# Substitutions in a nanobody designed against a Litoreibacter sulfotransferase

The target was a sulfotransferase family protein from Litoreibacter.

Target sequence: MRRAVQVTSKDHILKVMSLTRFHFVAGLPKSGARYFASLLAQNSRFCVSSDSPAHSVFCHLTEAWAQQDGPLSFVDASTRTALLRASMDAVHHGRAMDSVVFDNNPEWLPHMASLAELFPLSRFILLVRDPARIAAEMAQETGGAQTPAALMSDHGVIGKPVGCIQAALTSKAAERLLLIDYDRLLSDPERVMNAMYSFLGDVVFTHDFRALPPAAPRAQRMPMGLARRVAAIGDGTRRRIQKNDLPIWRRSSGSAATMLLPEAG

Starting nanobody, numbered sequentially along the chain: EVQLQESGGGLVQAGGSLRLSCAASGRTISTYGMGWFRQAPGKEREFVAEIGPFIGFTYYADSVKGRFTISRDNAKNTVYLQMNSLKPEDTAVYYCAAKRSLFSLFSYWGQGTQVTVSS

Computed backbone of the complex, before any changes:
């Protein structure tokens, strides 16, 4: 049977549906977003973009509207919404008409509440990891230039995205967040990916997990006091993320989603 | 390519206020994360405040929360640090810094402006 769809009301429905097939991938540094994106890209129904201009376009438009007495300050809310939705579709070349689009960019983290309003059906997939492991990898890259306290502070490279995720978990976006523990993804990738498909309401795809992530840098040795401080910060972060952070998973007690965070078990 | 010049430093009594300015040139700073750092004699440079690109999320060191306010004026391509309730331990050279995005490292630095808080 042919799949051609023909009715004027169907064209309107397809236009609306194309705006609902965008999902966002972000997460903590060194928490496997690149590897996760490579897994998604194996599915021919998915269009996965990393480092797309979508975030920059979103920010430039919203900044232009926020300028007091600026040339675009008069644009009303419904037109702003339409322009943001149209720009997202255009950045992805209309691929949402026949694919599910994933935009992978950590810069989305502060915008999740706004994006949830703009794209009511979009999901946010957030890669997380034990902050001590993140700090160890970052120490390798920077030669230890930043202390663990600096990394984990509210303004630090780890603490700042943690704060963004915590804020999103208390926002109207909370029900559409999926937190994936990267070490769990590495140890039980089939279960994690199946839980991800269930979260999206999409048909399960058989992924090839033999593709290796980039080789991890050799672990940096930390002074003993440093390692202890990073571990203490990580425990606090882990507890906060688990407590109220997955309303969908909490309500589906015993599901694969509950097993995505190491402490929730 | 972005160049930063601090101004507004000086001598002020404890409990007083001072506003630092950071004028940027070469590029518009609306897409940059902007921050202030300080370095006292014999100490390492430390973070003071940051304002993110575009929307302008702000972040402060614990030692200055509630007393200092970072802001930006994109029309003037300038970032400010309003410092209130100054203490002698705030004495330092203050540096303006910029970075390409909210989660990147600071890579552009100004020359610094001296702030001295006397008791």
């Amino acid at each position: 049977m042919r799949r051609a769809v023909q009715v004027t009301s169907k064209d309107h429905i397809l236009k609306v549906m194309s705006l609902t097939r965008f999902h966002f991938v972000a997460g903590l540094p060194k928490s496997g977003a690149r590897y996760f994106a490579s897994l998604l890209a194996q599915n021919s129904r998915f269009c996965v973009s990393s480092d797309s201009p979508a975030h920059s376009v979103f920010c430039h438009l919203t900044e232009a509207w926020a300028q007091q007495d600026g040339p675009l300050s008069f644009v009303d809310a419904s037109t702003r919404t339409a322009l943001l939705r149209a720009s997202m579709d255009a950045v992805h070349h209309g691929r949402a008409m026949d694919s599910v689009v994933f935009d992978n960019n950590p810069e989305w983290l502060p915008h999740m509440a706004s994006l949830a309003e703009l794209f009511p059906l979009s999901r946010f997939i957030l890669l997380v990891r034990d902050p001590a492991r993140i700090a160890a990898e970052m120490a390798q890259e920077t030669g230890g230039a930043q202390t663990p306290a600096a990394l984990m502070s509210d303004h630090g490279v780890i603490g700042k995205p943690v704060g963004c995720i915590q804020a999103a978990l208390t926002s109207k976006a909370a029900e559409r967040l999926l937190l994936i523990d990267y070490d769990r993804l590495l140890s039980d990738p089939e279960r994690v990916m199946n839980a991800m498909y269930s979260f999206l309401g999409d048909v399960v795809f058989t992924h090839d997990f033999r593709a290796l992530p980039p080789a991890a840098p050799r672990a940096q040795r930390m002074p003993m006091g440093l390692a202890r401080r990073v571990a203490a910060i990580g425990d606090g972060t882990r507890r906060r993320i688990q407590k109220n952070d997955l309303p969908i998973w909490r309500r589906s007690s015993g599901s694969a989603a509950t097993m995505l965070l190491p402490e929730a078990g | 390519e972005v160049q930063l010049q601090e101004s507004g430093g000086g001598l002020v009594q404890a409990g007083g206020s001072l506003r630092l300015s950071c004028a940027a040139s070469g590029r518009t700073i609306s897409t940059y994360g902007m921050g202030w750092f300080r370095q006292a004699p014999g100490k390492e440079r430390e973070f003071v405040a940051e304002i993110g690109p575009f929307i302008g999320f702000t972040y402060y060191a614990d030692s200055v929360k509630g007393r200092f306010t970072i802001s930006r004026d994109n029309a003037k391509n300038t970032v400010y640090l309003q410092m209130n309730s100054l203490k002698p331990e705030d004495t330092a050279v203050y540096y303006c810094a910029a970075k390409r995005s909210l989660f990147s490292l600071f890579s552009y630095w100004g020359q610094g402006t001296q702030v001295t808080v006397s008791s």

All structures and reported effects come from a computational prediction of the interface, and none was measured.

(1) The first variant carried Ile55→Asn in the binder's CDR2, where isoleucine only grazed the target's Glu63. It ranked lower than the starting sequence, which remained the working design. No reliable pose emerged, and so faint an original contact does little to explain the decline.

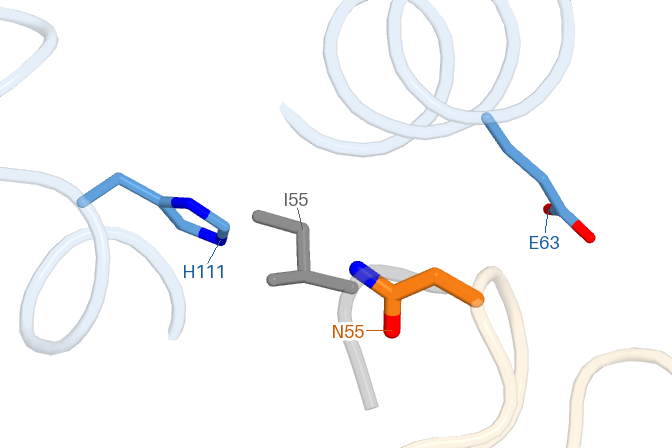
Ile55→Asn near target Glu63 and His111, with the old side chain in gray, the new one in orange and target residues in blue. Each close-up shows one of several predicted models, with close polar atoms joined by dashes; the discussion ignores those that don't recur across predictions.

(2) Phe54→Asn in CDR2 was paired with Ser101→Phe in CDR3. The phenylalanine had rested on the target's helical Cys59, His60 and Glu63, and the serine had hydrogen-bonded to target Glu107. The variant scored far below the working design and could not be placed with confidence. A small amide probably covers that helix poorly, although this pair alone could not show which substitution was responsible.

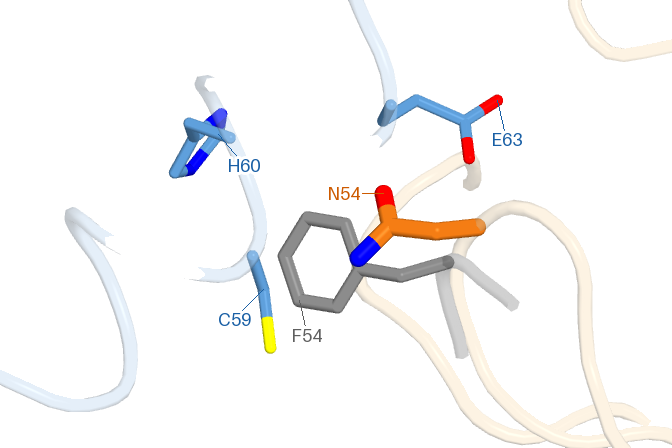
Phe54→Asn beside target Cys59, His60 and Glu63, with the variant laid onto the earlier pose.

(3) Lys99→Trp and Ser101→His altered two CDR3 residues, one lying near the like charge of target Lys160 and the other bonded to target Glu107. Predicted affinity decreased sharply, and the binding mode became uncertain. Any relief of charge repulsion may have been outweighed by the difficulty of fitting two rings into the loop.

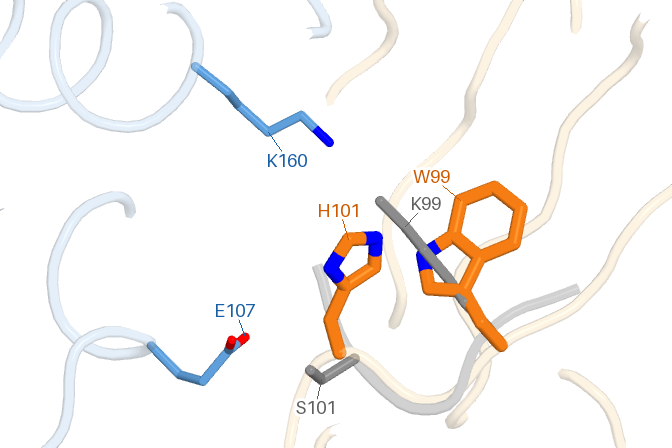
Lys99→Trp and Ser101→His with target Glu107 and Lys160, superimposed on the earlier pose.

(4) Lys99→Pro came together with Leu102→Met. The lysine sat close to target Lys160, while the leucine packed against target Pro110 and Lys160 and made backbone hydrogen bonds to Glu107 and Lys160. This variant underperformed badly in silico, with no dependable pose. Proline may have distorted the loop presenting those bonds, but an effect of methionine could not be excluded.

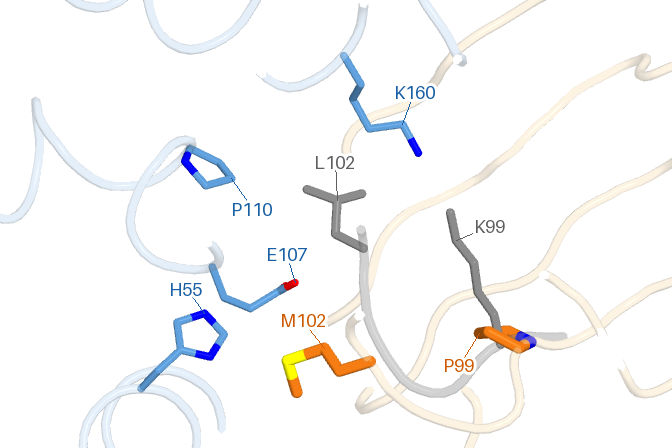
Lys99→Pro and Leu102→Met near target Glu107, Pro110 and Lys160, overlaid on the earlier pose.

(5) Phe57→Ile changed a CDR2 residue lying on target Pro110, and Ser101→Tyr replaced the hydrogen-bond partner of target Glu107. The variant ranked higher, and both substitutions entered the working design. Ile57 only brushed Pro110, while Tyr101 packed against Glu107. A ring covering the glutamate's aliphatic stem may be worth more than a small polar contact, though neither substitution was tested alone.

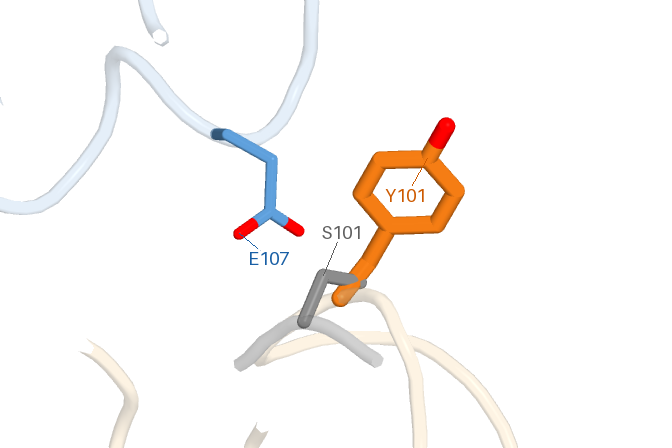
Ser101→Tyr beside target Glu107.

(6) Met34→Ile, at a CDR1 position without steady target contact, accompanied Tyr101→Phe, at the ring resting on target Glu107. Predicted affinity increased, and the pair was carried forward. Ile34 likewise stayed clear of the target, Phe101 kept the packing, and binder Leu105 lost a contact with target Gln146. The hydroxyl thus appeared dispensable, although the gain could also have arisen within the nanobody's fold. The tolerance of Phe101 here pointed to Asn54 as the likelier problem in variant 2.

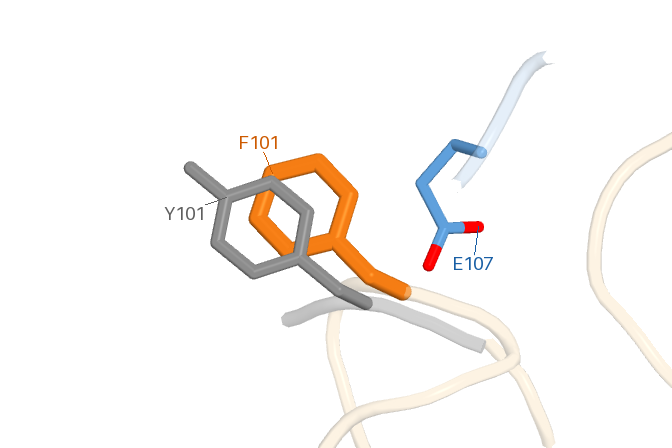
Tyr101→Phe against target Glu107.

(7) Phe54→Thr and Tyr59→Trp changed two CDR2 aromatics, the first packed on target Cys59, His60 and Glu63, the second on target His155 and Lys160. The variant ranked much lower than the working design. Thr54 scarcely reached Cys59 and Glu63, and Trp59 retained only Lys160. Binder Leu105 regained Gln146, but the backbone hydrogen bonds from binder Leu102 to Lys160 and from binder Phe103 to Glu107 disappeared. Poorer fit in CDR2 seemed to have unsettled CDR3 as well.

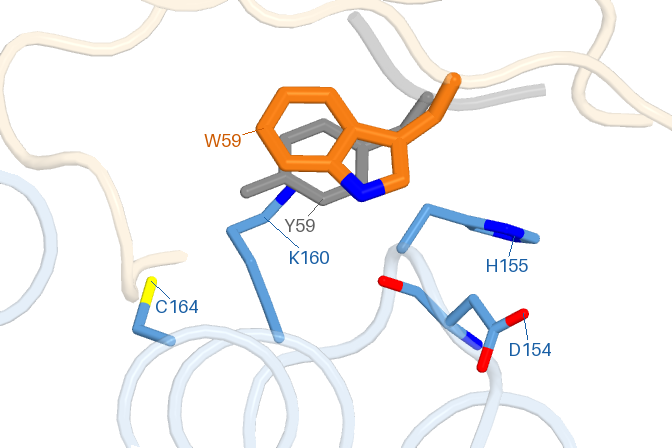
Tyr59→Trp among target Asp154, His155, Lys160 and Cys164.

(8) Phe103→Met was made alone in CDR3. The ring had nestled among target Pro106, Glu107, Leu109, Pro110, Lys160, Pro161 and Cys164, with its backbone bonded to Glu107. Predicted affinity fell steeply, and no convincing pose remained. Although hydrophobic, flexible methionine presumably could not fill this largely nonpolar pocket as a broad, rigid ring did.

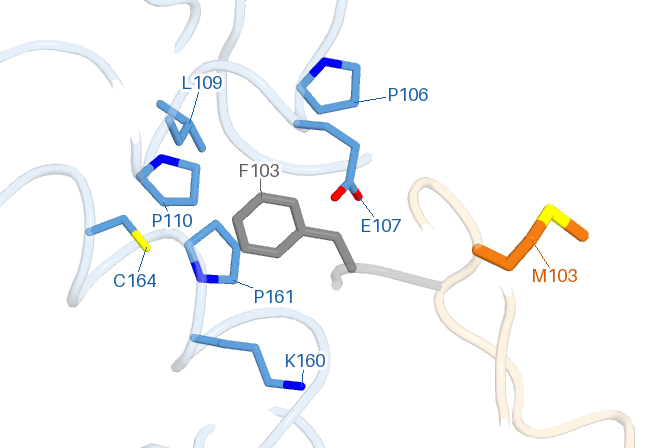
Phe103→Met amid target Pro106, Glu107, Leu109, Pro110, Lys160, Pro161 and Cys164, laid onto the earlier pose.

(9) Tyr59→His was combined with Leu102→Ile. The tyrosine lay against target His155 and Lys160, and the leucine packed on Lys160 while bonding through its backbone to Glu107 and Lys160. The result scored well below the working design and lacked a trustworthy pose. Histidine offers less packing surface, and isoleucine branches next to the bonded backbone, so either could have contributed.

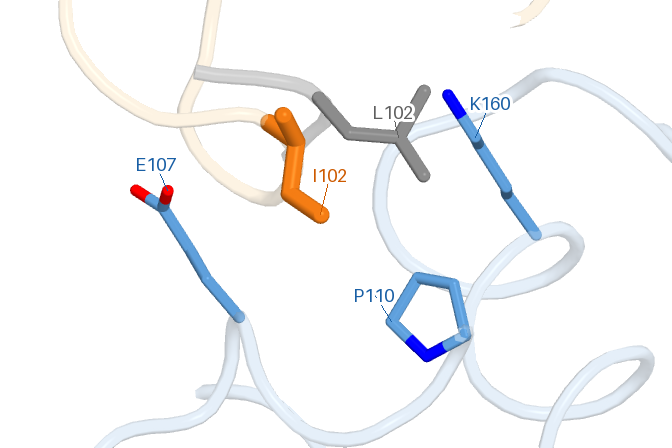
Leu102→Ile near target Glu107, Pro110 and Lys160.

(10) Leu105→Met changed a CDR3 residue in marginal contact with target Gln146 and Val157. The variant outperformed the working design in silico and replaced it. Met105 made no persistent target contact, but binder Leu102 again packed on target Pro110. The benefit was therefore probably indirect, perhaps through better seating of the loop.

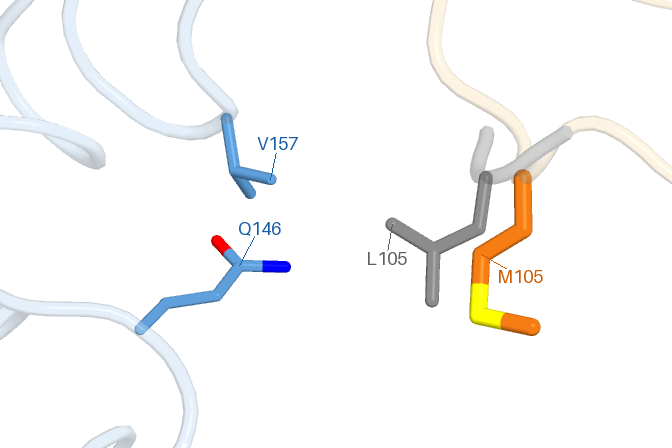
Leu105→Met with target Gln146 and Val157.

(11) Phe54→Arg exchanged only the ring lying on target Cys59, His60 and Glu63. It ranked far lower, and its placement on the target was unresolved. Arginine could in principle pair with Glu63, but this helical patch appeared to favor a nonpolar aromatic face over a complementary charge.

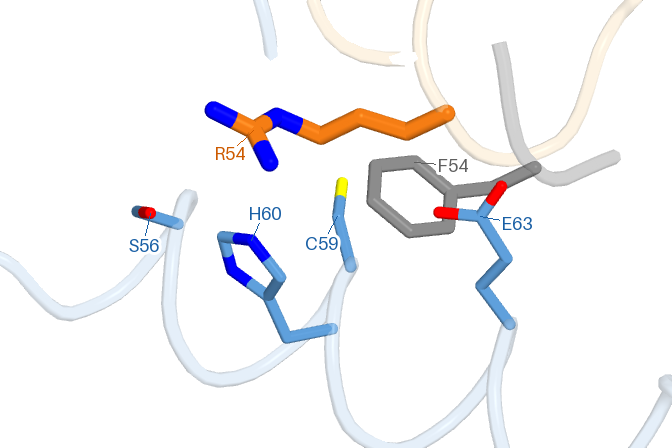
Phe54→Arg beside target Ser56, Cys59, His60 and Glu63.

(12) Phe103→Leu was joined by Ser104→Met. The phenylalanine filled the target pocket around Leu109, Pro110 and Pro161, whereas the serine merely skirted target Glu107. A large decrease in predicted affinity followed, without a credible pose. As in variant 8, an aliphatic side chain may have underfilled the pocket, though added bulk at position 104 could also have mattered.

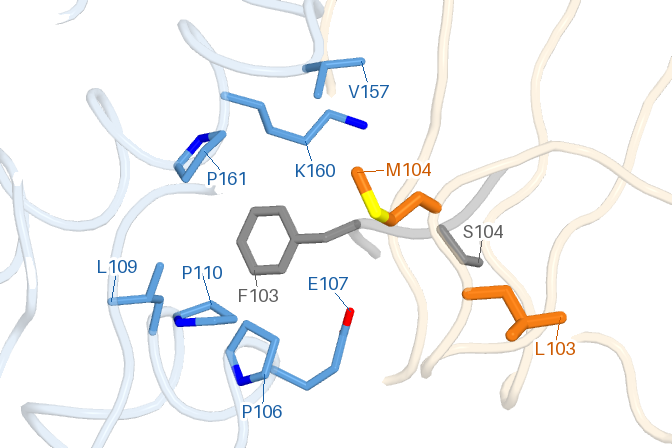
Phe103→Leu and Ser104→Met near target Pro106, Glu107, Leu109, Pro110, Val157, Lys160 and Pro161, superimposed on the earlier pose.

(13) Phe54→His and Phe101→Leu replaced the rings resting on the target's Cys59–Glu63 stretch and on Glu107, respectively. The variant strongly underperformed in silico. His54 held only Cys59, Leu101 still packed on Glu107, and binder Ile55 and Leu102 both lost target Pro110. The reduced coverage by the smaller, more polar ring fitted the other results at position 54, but leucine's share remained unknown.

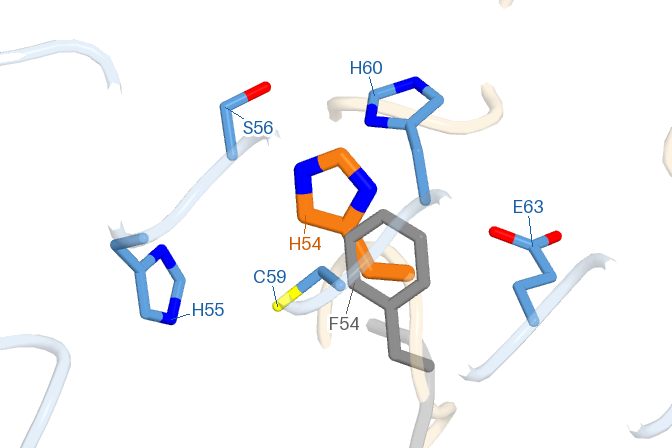
Phe54→His with target His55, Ser56, Cys59, His60 and Glu63.

(14) Tyr59→Ile removed the ring against target His155 and Lys160, and Ser104→Ala trimmed a residue at the fringe of target Glu107. The pair scored far below the working design. Ile59 only grazed Asp154, His155 and Lys160, and Ala104 brushed Val157. Binder Met105 gained target Gln146 and Val157, but binder Ser30 lost its hydrogen bond to Glu63, and binder Ile55 left Pro110 and His111. These scattered changes suggested that the nanobody had shifted, possibly for want of the tyrosine's support.

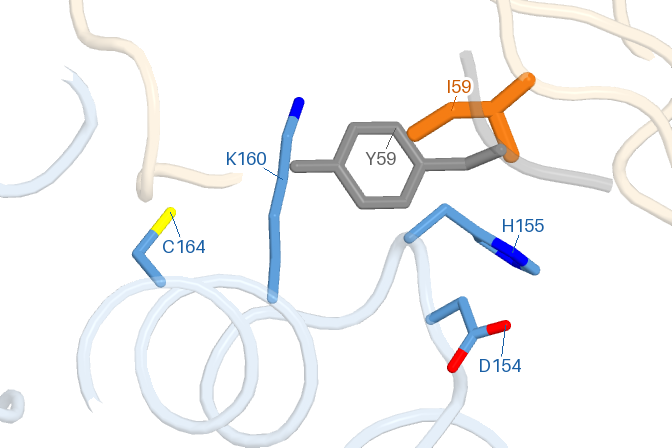
Tyr59→Ile near target Asp154, His155, Lys160 and Cys164.

(15) Phe54→Asn recurred, now with Phe103→Arg, changing both the ring on the target's Cys59–Glu63 stretch and the ring in the pocket by Leu109 and Pro161. Predicted affinity dropped heavily, and no pose could be assigned reliably. Two packing surfaces had been removed at once, and burying a charge in the pocket would probably add to the cost.

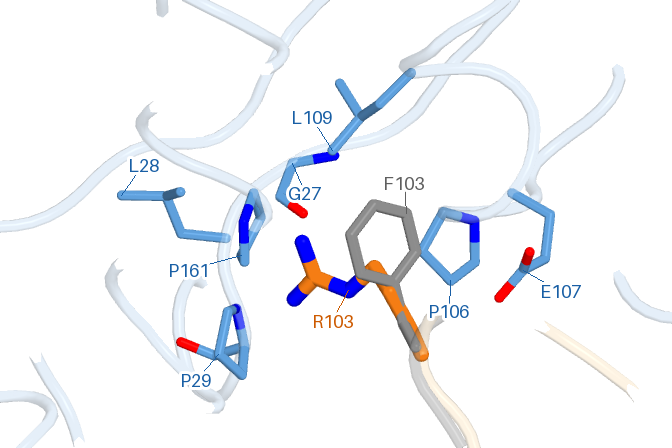
Phe103→Arg near target Pro106, Glu107, Leu109 and Pro161, overlaid on the earlier pose.

(16) Ser30→Arg lengthened a CDR1 residue that hydrogen-bonded to target Glu63. The variant ranked much lower than the working design. Arg30 packed on Glu63 and formed a salt bridge with it, and binder Ile55 also moved onto Glu63. However, Ile55 lost target Pro110 and His111, and binder Leu102 lost Pro110. Accommodating the long side chain may have pulled the binder away from more valuable packing.

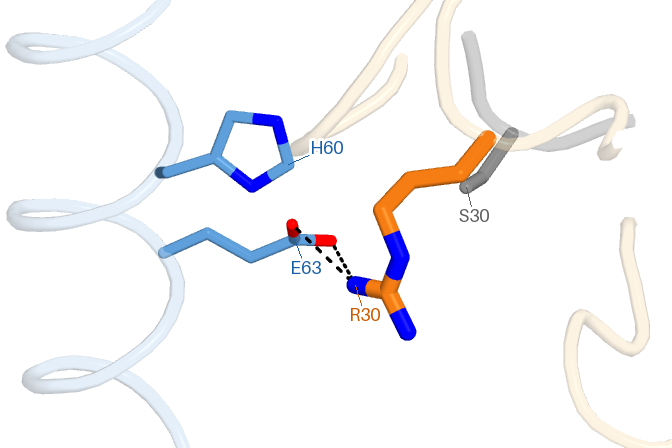
Ser30→Arg with target His60 and Glu63, the old binder laid onto the new pose.

The best design overall was variant 10, carrying Met34→Ile, Phe57→Ile, Ser101→Phe and Leu105→Met. It ranked far higher than the starting nanobody, and its interface was predicted with confidence.

Final sequence: EVQLQESGGGLVQAGGSLRLSCAASGRTISTYGIGWFRQAPGKEREFVAEIGPFIGITYYADSVKGRFTISRDNAKNTVYLQMNSLKPEDTAVYYCAAKRFLFSMFSYWGQGTQVTVSS

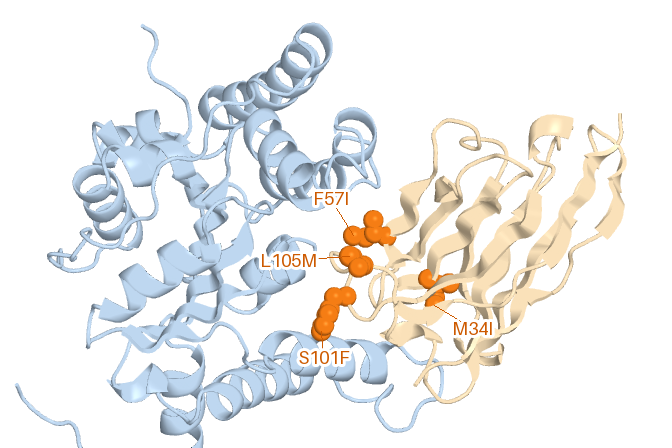
The final complex, with the target in pale blue, the binder in pale orange and side chains that differ from the start as orange spheres.

For this target, the predictions favor phenylalanine at binder position 103, in the pocket by Leu109, Pro110 and Pro161, and at position 54, on the helix bearing Cys59, His60 and Glu63. Single substitutions support both preferences. Evidence from paired changes also favors Tyr59 against target His155 and Lys160, an aromatic residue at 101 over Glu107, and Leu102 with its backbone bonded to Glu107 and Lys160. A small polar residue suits position 30, and a nonpolar one suits position 55 beside target Pro110 and His111. Salt bridges from binder Glu50 to Lys160 and from binder Lys65 to Asp154 were present in the best model but went untested.

The predictions argue against replacing the rings at 54 and 103 with smaller, flexible or charged side chains, and against introducing arginine to reach target Glu63. They also gave no support to exchanging binder Lys99 for tryptophan or proline, despite the like charge nearby. The modelled gains came from changes around the main anchors that left the anchors themselves intact.